Mutating a nanobody against an Inovirus Gp2 family protein

The target was an Inovirus Gp2 family protein, or possibly one domain of it, from the Vibrio orientalis group. Its sequence: MKGVSTKQVWKFKGHFLKVCSGHLGWHPKIIKMFAQQVDLALQSLKSIVAIRFEVFVAEFTKDNAVISYLRRTIVRHLRRSFENLVIGYLWVREQGVGPKQHYHWVLFVDGKRVSKQRLKGMLKELFSRLPFYTLRLTKNGSFLVKNVGDKQFKKLIYRTSYLAKTRTKETCPEGVHDYGVSRLTSSIRER

The binder was a 123-residue nanobody, numbered sequentially rather than by an antibody scheme. Its starting sequence: QVQLQESGGGLVQAGGSLRLSCAASGQTYTINTVGWFRQAPGKEREFVALISRRFGPTYYADSVQGRFTISRDNAETTVYLQMNSLKPEDTAVYYCAATEMVNARSPELYDYWGQGTQVTVSS

The predicted pose of the binder on its target:
């Protein structure tokens, strides 16, 4: 149970946040890293738009090179239209019941520059051109967050905590250690 | 709920052509990909072609590339599969399928299926 919590409430920067904690618990480290990225972005931005989605791959791969390539491709695609766009993310790898892995994502961008509808449309357009990847947008999975601790921030963290949930014996802590989080720094605050 | 109905199958001589149609009805606004699949006797259902609802690229299985063309009407309620230069090995039941996912190629990623239409290519 190393690095797993069974608490249903998590404290972040003085805010009490509900998290998706089943009887198997959840992994605070992953959610803390993501929440810190959102906080850092909001120190320089008036808002962020975040979306949840899933990515399915054409073939099983042991490593995560395919998702690293996809991340770079998404960033390049967005920045072609929005120069110097602030982008943050969390992805978590899961091996479900099928023979191939899939990835749960949360992606966020500068909300003053990119709307929820525009971000969804850009992802759909990009994925239509990527034969190795299949996209599923999550129903009711978009958020406009203006401040750490506001209603939308709490909803985003709750929905994102599901990605860090310890789910089954087959997806023990090992499934959770395969993740990627953006590495925004304080220097974005000046832009 | 989405309902799909195929039509246009039949018997044709090798080298001939057929055009399959897939009419969609119901809550079609949720659909992002329409695909054609086929299943020959004793074989698994295999991918043939797909088209995205809003975004243009089409994709084909290697075995049909250059011979088959997938398209849609202006109202986006009917999807077509034009099959040219048909070969005996194209003989199968052809299924139209639809999904909310973008760019799905595997049958298990599709939510809605038609009943199928038989295509038989004689030598």
């Amino acid at each position: 149970m190393k690095g797993v919590s069974t608490k249903q409430v998590w404290k972040f920067k003085g805010h009490f946040l509900k998290v998706c904690s089943g009887h198997l618990g959840w992994h605070p480290k992953i959610i803390k890293m993501f929440a810190q990225q959102v906080d850092l972005a909001l120190q320089s931005l008036k808002s962020i738009v975040a979306i949840r989605f899933e990515v399915f791959v054409a073939e099983f791969t042991k490593d995560n090179a395919v998702i690293s390539y996809l991340r770079r491709t998404i960033v390049r695609h967005l920045r072609r239209s929005f120069e110097n766009l602030v982008i943050g993310y969390l992805w978590v790898r899961e091996q479900g019941v099928g023979p191939k892995q899939h990835y749960h994502w949360v992606l966020f961008v500068d909300g003053k520059r990119v709307s929820k509808q525009r971000l969804k449309g850009m992802l759909k357009e990009l994925f239509s051109r990527l034969p190795f990847y299949t996209l599923r947008l999550t129903k009711n999975g978009s958020f406009l967050v203006k401040n750490v601790g506001d209603k939308q921030f709490k909803k985003l963290i709750y929905r994102t905590s599901y990605l860090a949930k310890t789910r089954t014996k087959e997806t023990c802590p090992e499934g959770v250690h395969d993740y990627g989080v953006s590495r925004l720094t304080s220097s974005i605050r000046e832009r | 709920q989405v309902q799909l109905q195929e039509s246009g199958g039949g018997l044709v001589q090798a080298g001939g052509s057929l055009r399959l149609s897939c009419a969609a009805s119901g809550q079609t606004y949720t659909i992002n990909t329409v695909g054609w699949f086929r299943q020959a006797p004793g074989k698994e259902r295999e991918f043939v072609a797909l088209i995205s609802r809003r975004f243009g690229p089409t994709y084909y299985a290697d075995s049909v590339q250059g011979r088959f063309t997938i398209s849609r009407d202006n109202a986006e309620t009917t999807v077509y599969l034009q099959m040219n230069s048909l070969k005996p090995e194209d003989t199968a039941v052809y299924y139209c399928a639809a999904t909310e996912m973008v760019n799905a190629r595997s049958p298990e990623l599709y939510d809605y299926w038609g009943q199928g239409t038989q295509v038989t290519v004689s030598s």

The site on the target comprised a helical stretch (Gly121, Lys124, Glu125, Phe127, Ser128, Arg129), a loop (Leu130, Pro131) and strand residues (Phe56, Tyr133, Thr134, Leu135, Arg136). The nanobody met it with CDR2 and CDR3. All structures and binding changes here were computed, not measured. Mutations always refer to the binder, and each round was built on and compared with the running best, initially the starting design.

Round 1 tried p.Met101Leu in CDR3, and the predicted verdict was destabilizing for binding. Like methionine, the branched leucine rested against the target's Phe56, Thr134 and Arg136. Elsewhere, binder Asn103 gained a hydrogen bond to the target's Tyr133 backbone, while binder Leu109 lost touch with Thr134. That trade did not clearly explain the decline. Methionine stayed.

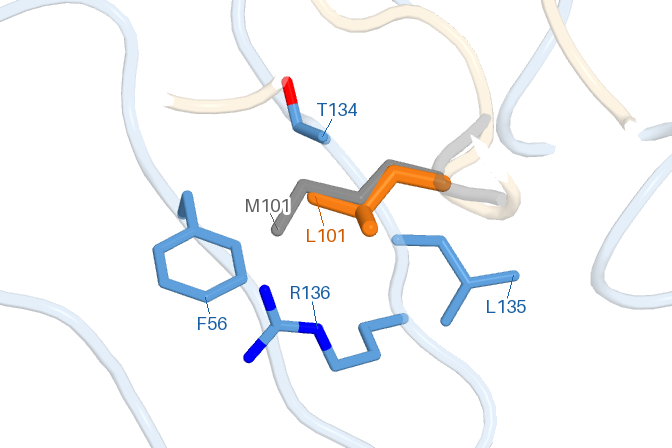
The p.Met101Leu site, with the old side chain gray, the new one orange, and target Phe56, Thr134, Leu135 and Arg136 blue. In every panel, a dashed line is a polar contact in that particular model; the text counts only contacts that most of the models share.

With p.Val102Met in round 2, predicted affinity was much lower. This CDR3 valine had nestled among the target's Lys124, Phe127, Ser128 and Leu135, with a backbone-to-backbone hydrogen bond to Leu135. The variant could not be placed reliably on the target, perhaps because the longer methionine overfilled a tight space.

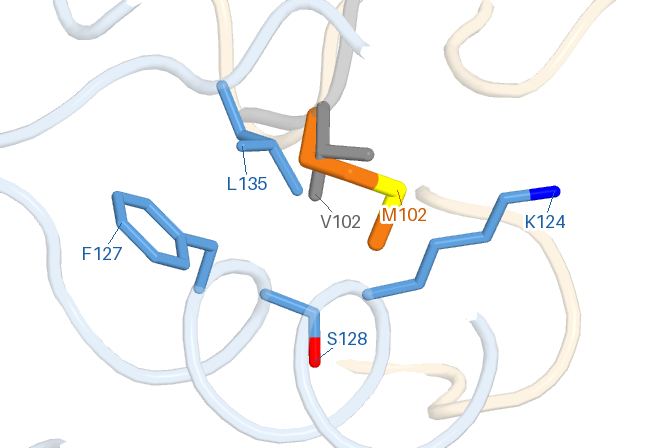
The p.Val102Met variant overlaid on the earlier pose, near target Lys124, Phe127, Ser128 and Leu135.

The p.Val102Thr variant of round 3 probably bound far worse, according to the model, and yielded no trustworthy complex. Threonine has nearly valine's shape but swaps a methyl for a hydroxyl, which may have been costly beside the target's nonpolar Phe127 and Leu135.

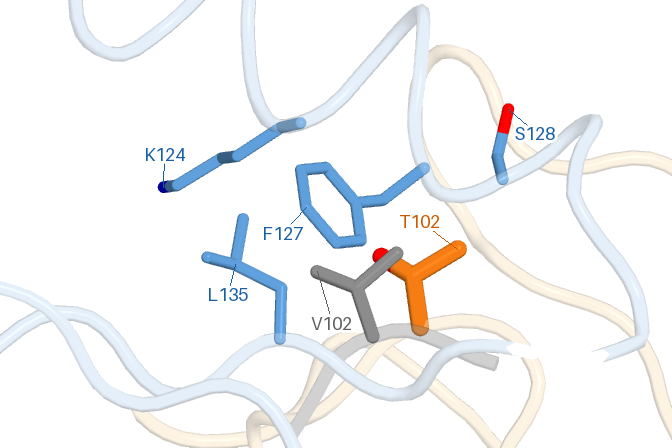
The p.Val102Thr variant overlaid on the earlier pose, near target Lys124, Phe127, Ser128 and Leu135.

In round 4, p.Pro57Thr in CDR2 was predicted to be strongly detrimental to binding. Proline had lain against the target's Ser128, whereas with threonine the binding geometry was uncertain. Proline's ring restricts the backbone, so it may have mattered for loop shape as well as contact.

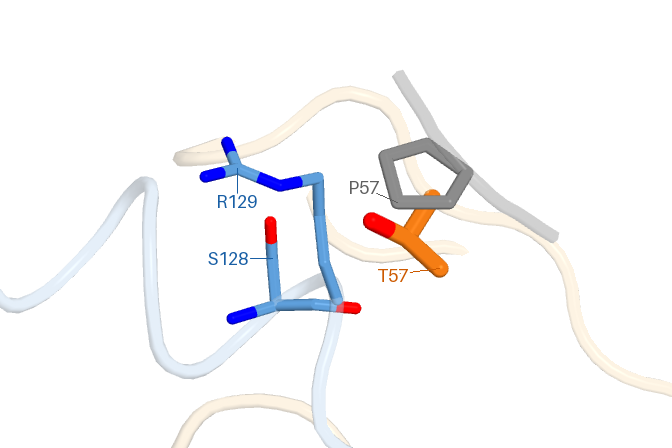
The p.Pro57Thr variant superimposed on the earlier pose, beside target Ser128 and Arg129.

Round 5 brought p.Val102Ala, which badly hurt predicted binding and left no dependable pose. Alanine presumably filled too little of the space by the target's Phe127 and Leu135. With longer, more polar and smaller replacements all faring poorly, the position appeared to need both valine's size and its hydrophobicity.

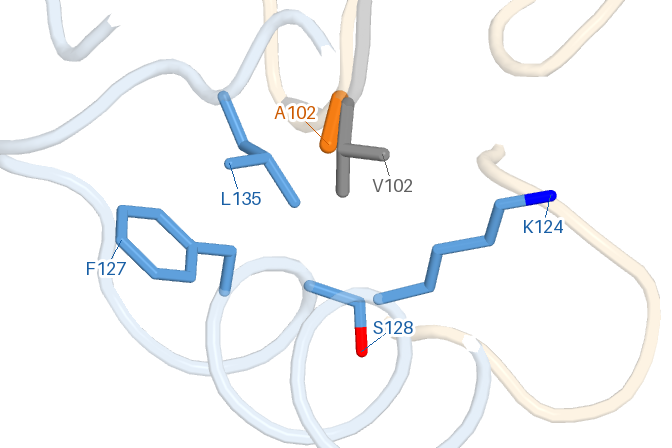
The p.Val102Ala variant superimposed on the earlier pose, near target Lys124, Phe127, Ser128 and Leu135.

For p.Glu100Asp in round 6, the computed verdict was strongly destabilizing. This CDR3 glutamate had formed a salt bridge with the target's Arg136. Aspartate keeps the charge but is one methylene shorter, so it may have lacked the reach, although the modelled complex was too uncertain to tell.

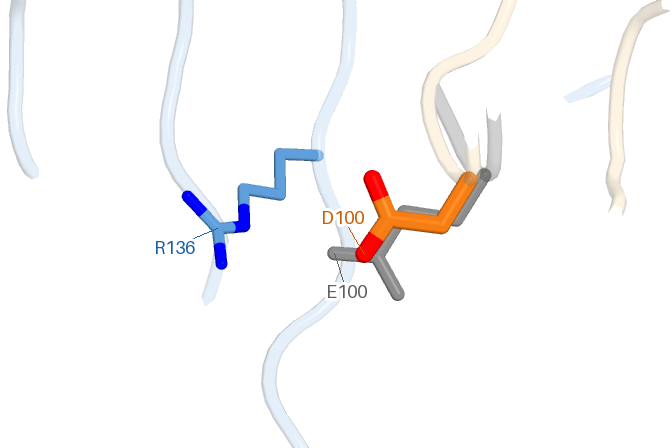
The p.Glu100Asp site with target Arg136.

Round 7 combined p.Tyr59Arg, p.Glu100Asp and p.Met101Leu, and predicted affinity was far lower. Tyr59, in CDR2, had hydrogen-bonded to the backbone of the target's Ser128 and Arg129, while the other two residues had met Arg136. No credible pose emerged. Because p.Glu100Asp had done comparable damage alone, the effect of arginine at 59 could not be judged. The starting design remained the running best.

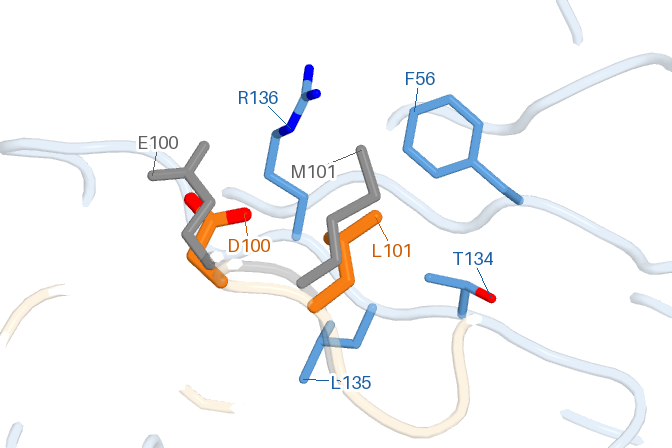
The p.Met101Leu and p.Glu100Asp mutations laid onto the earlier pose, with target Phe56, Thr134, Leu135 and Arg136.

The p.Leu109Phe variant of round 8 probably bound better, by the model's estimate. In CDR3, leucine had touched the target's Thr134, whereas phenylalanine met its Phe56. The larger ring plausibly supplied a favorable aromatic contact at this side of the site. The variant became the running best.

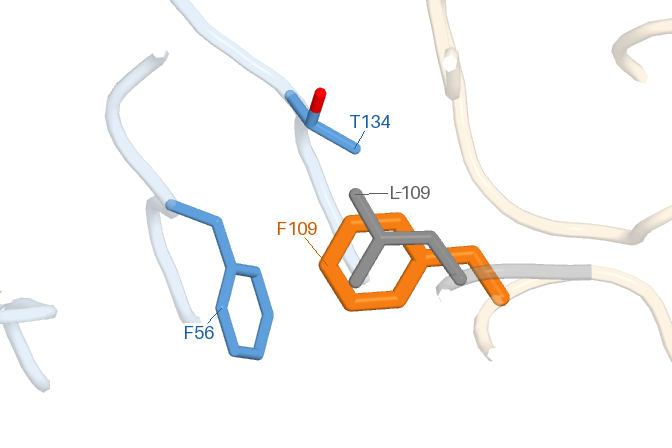
The p.Leu109Phe site with target Phe56 and Thr134.

In round 9, p.Asn103Asp in CDR3 was expected to be highly detrimental to binding. Asparagine had hydrogen-bonded to the backbone of the target's Phe127, Leu130 and Tyr133, while its own backbone bonded to Thr134. The variant had no reliable placement. Aspartate is similar in shape but lacks the amide NH2, so it likely confronted backbone carbonyls with a negative charge instead of a donor.

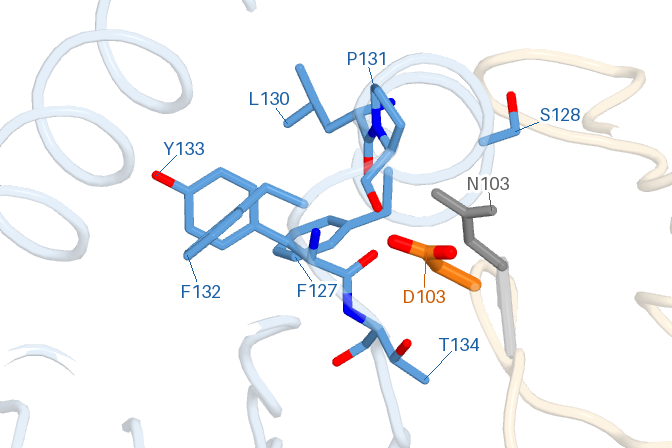
The p.Asn103Asp variant overlaid on the earlier pose, near target Phe127, Leu130, Tyr133 and Thr134.

Round 10 turned to p.Pro57Glu, which greatly weakened predicted binding. As with threonine, the model could not settle on an arrangement to replace the one in which proline touched the target's Ser128. Both substitutions removed a rigid, nonpolar ring, a more economical explanation than glutamate's charge.

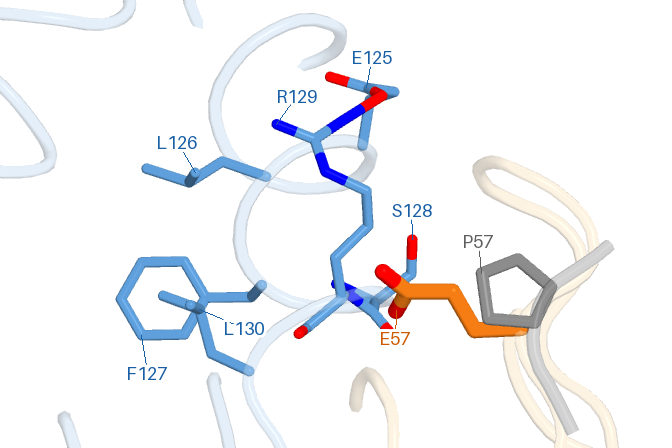
The p.Pro57Glu variant overlaid on the earlier pose, near target Glu125, Ser128 and Arg129.

The predicted verdict on p.Phe109Tyr in round 11 was strongly destabilizing. Phenylalanine had leaned on the target's Phe56, but adding a hydroxyl left the pose in doubt. Since leucine and phenylalanine had both been accommodated, the polar tip or extra length may have been responsible. Phe109 stayed.

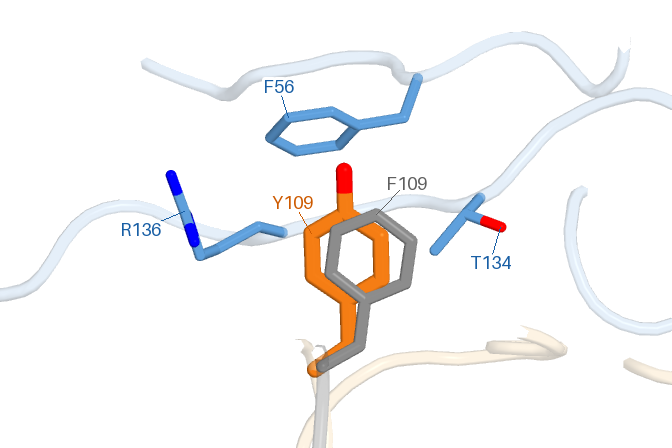
The p.Phe109Tyr variant superimposed on the earlier pose, with target Phe56, Thr134 and Arg136.

With p.Ser52Asn, p.Met101Leu and p.Asp111Ser together in round 12, predicted affinity was higher. In CDR2, Ser52 had only grazed the target's Ser128, whereas the larger asparagine sat against it. Leu101 kept methionine's partners and added the target's Leu135, and binder Pro57 gained contact with Arg129. Position 111, in CDR3, made no lasting contact before or after. No single mutation could be credited, and all three were carried forward.

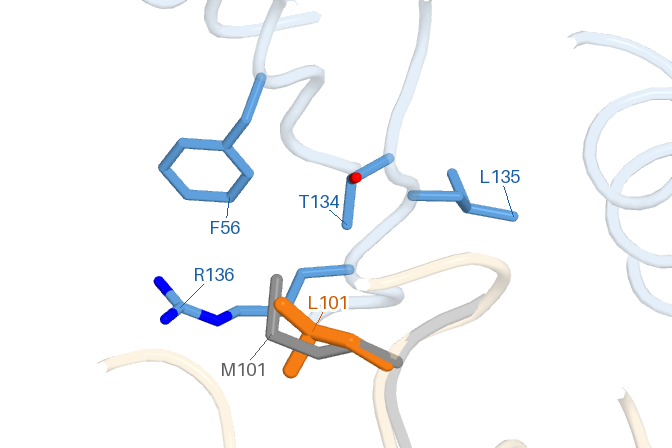
The p.Met101Leu site with target Phe56, Thr134, Leu135 and Arg136.

The p.Arg53Trp variant of round 13 probably bound better, the model suggested. Neither side chain at this CDR2 position consistently touched the target. Nearby, however, binder Asn52 gained a hydrogen bond to the target's Ser128 backbone and binder Phe55 gained contact with Ser128, while Pro57 lost Arg129. Tryptophan may therefore have acted indirectly, by adjusting the loop. It joined the running best.

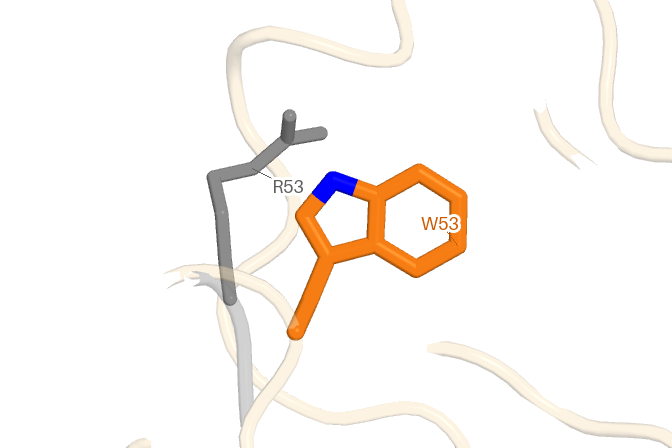
The p.Arg53Trp site, with no target residue close enough to be drawn.

In round 14, p.Asn32Gln in CDR1 was predicted to be roughly neutral for binding. Asparagine had just brushed the target's Lys124, and the longer glutamine made fuller contact. Touching a flexible lysine apparently added little, and Asn32 was retained.

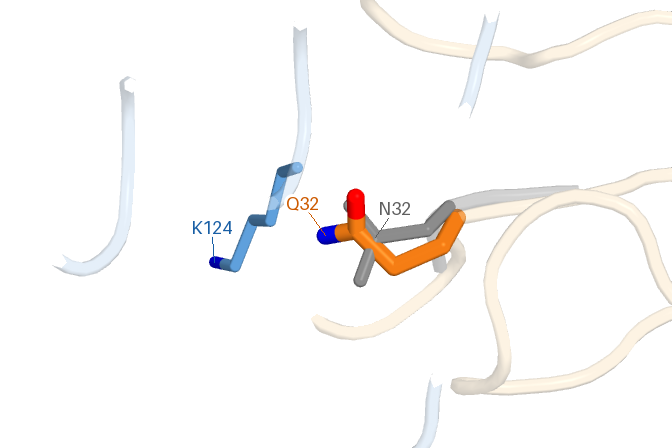
The p.Asn32Gln site with target Lys124.

Round 15 introduced p.Asn103Arg, which severely hurt predicted binding. Arginine kept the hydrogen bonds to the target's Leu130 and Thr134, traded the Phe127 backbone for that of Ser128, and pressed against Leu130 and Pro131. Meanwhile, binder Asn52 and Tyr59 lost their hydrogen bonds to Ser128, and Leu101 lost Leu135. The bulky side chain seemed to make its contacts at its neighbors' expense.

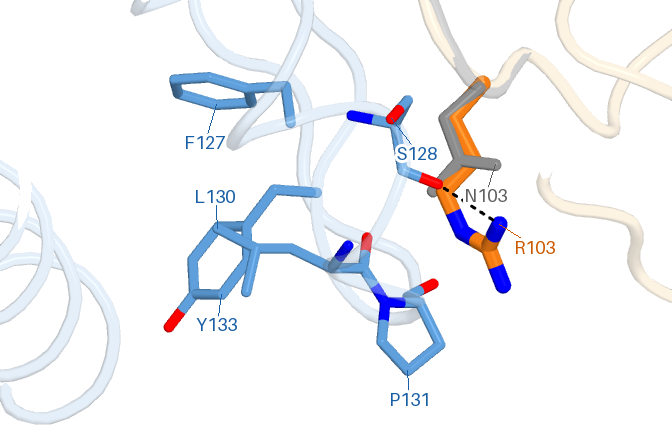
The p.Asn103Arg site with target Phe127, Ser128, Leu130 and Pro131.

For p.Asn103Gly in round 16, the computed verdict was strongly destabilizing. Glycine preserved the bond from its backbone to the target's Thr134 but had no side chain to reach Phe127 or Leu130. Together with aspartate and arginine, this suggested that the position needed a compact, neutral hydrogen-bond donor.

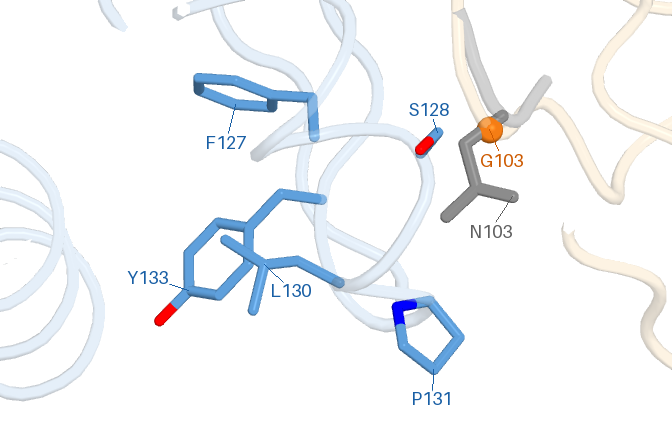
The p.Asn103Gly site with target Phe127, Ser128, Leu130 and Pro131.

With p.Phe55Tyr in round 17, predicted affinity was similar. Both rings at this CDR2 position lay along the target's helix at Lys124, Glu125 and Ser128. These polar surroundings presumably tolerated the hydroxyl, unlike those of position 109, but it found no new partner. Phe55 stayed.

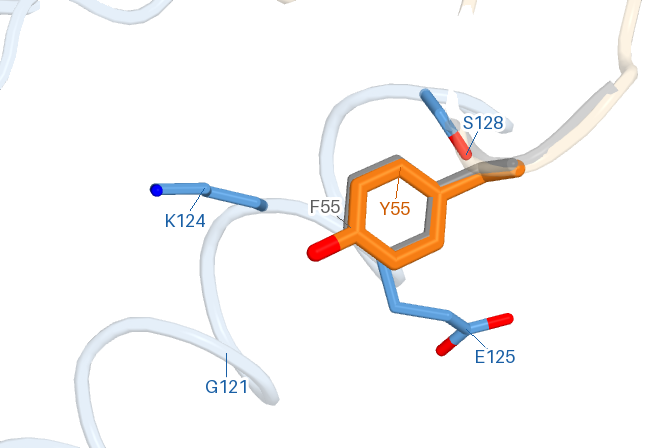
The p.Phe55Tyr site with target Gly121, Lys124, Glu125 and Ser128.

The p.Leu101Met variant of round 18 probably bound about equally well in the model. Leucine was by then touching the target's Thr134, Leu135 and Arg136. Methionine exchanged Leu135 for Phe56, and binder Phe109 gained contact with Thr134. Leucine was kept, but the tie suggested that it had not driven the gain in round 12.

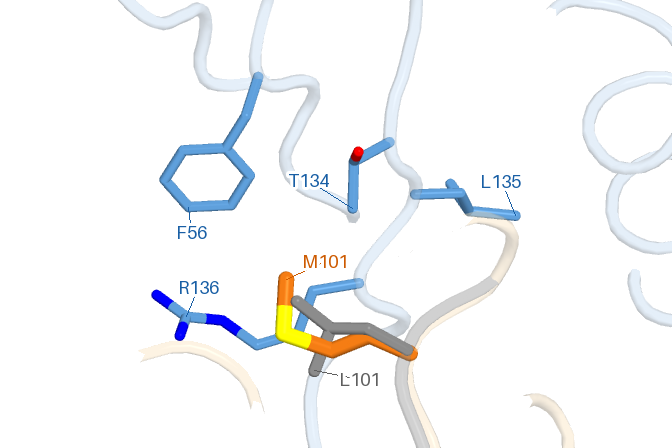
The p.Leu101Met site with target Phe56, Thr134, Leu135 and Arg136.

The best design overall came from round 13 and carried p.Ser52Asn, p.Arg53Trp, p.Met101Leu, p.Leu109Phe and p.Asp111Ser. It was predicted to bind far better than the starting design, with a confidently modelled interface. Its sequence: QVQLQESGGGLVQAGGSLRLSCAASGQTYTINTVGWFRQAPGKEREFVALINWRFGPTYYADSVQGRFTISRDNAETTVYLQMNSLKPEDTAVYYCAATELVNARSPEFYSYWGQGTQVTVSS

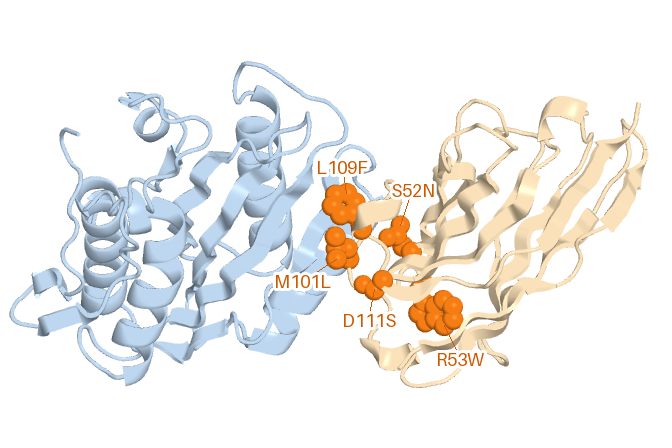
The final complex, with the target pale blue, the binder pale orange, and side chains that differ from the start as orange spheres.

For this target, the predictions favored a closely fitted CDR3 core: valine at binder position 102, beside the target's Phe127 and Leu135, and asparagine at 103, bonding to the backbone of Phe127 and Leu130. Phenylalanine was preferred at 109, against the target's Phe56, while 101 accepted either leucine or methionine in the final setting. Glutamate was favored over aspartate at 100, although its salt bridge was not among the final contacts.

In CDR2, the favored arrangement gathered around the target's Ser128, with proline at 57, phenylalanine or tyrosine at 55, and Asn52 and Tyr59 hydrogen-bonding to the target backbone, though neither of those two was tested alone. Tryptophan at 53 appeared to help from outside the interface. The predictions argued against resizing Val102 or making it polar, charging or removing the Asn103 side chain, replacing Pro57 with a polar residue, shortening Glu100, and adding a hydroxyl to Phe109.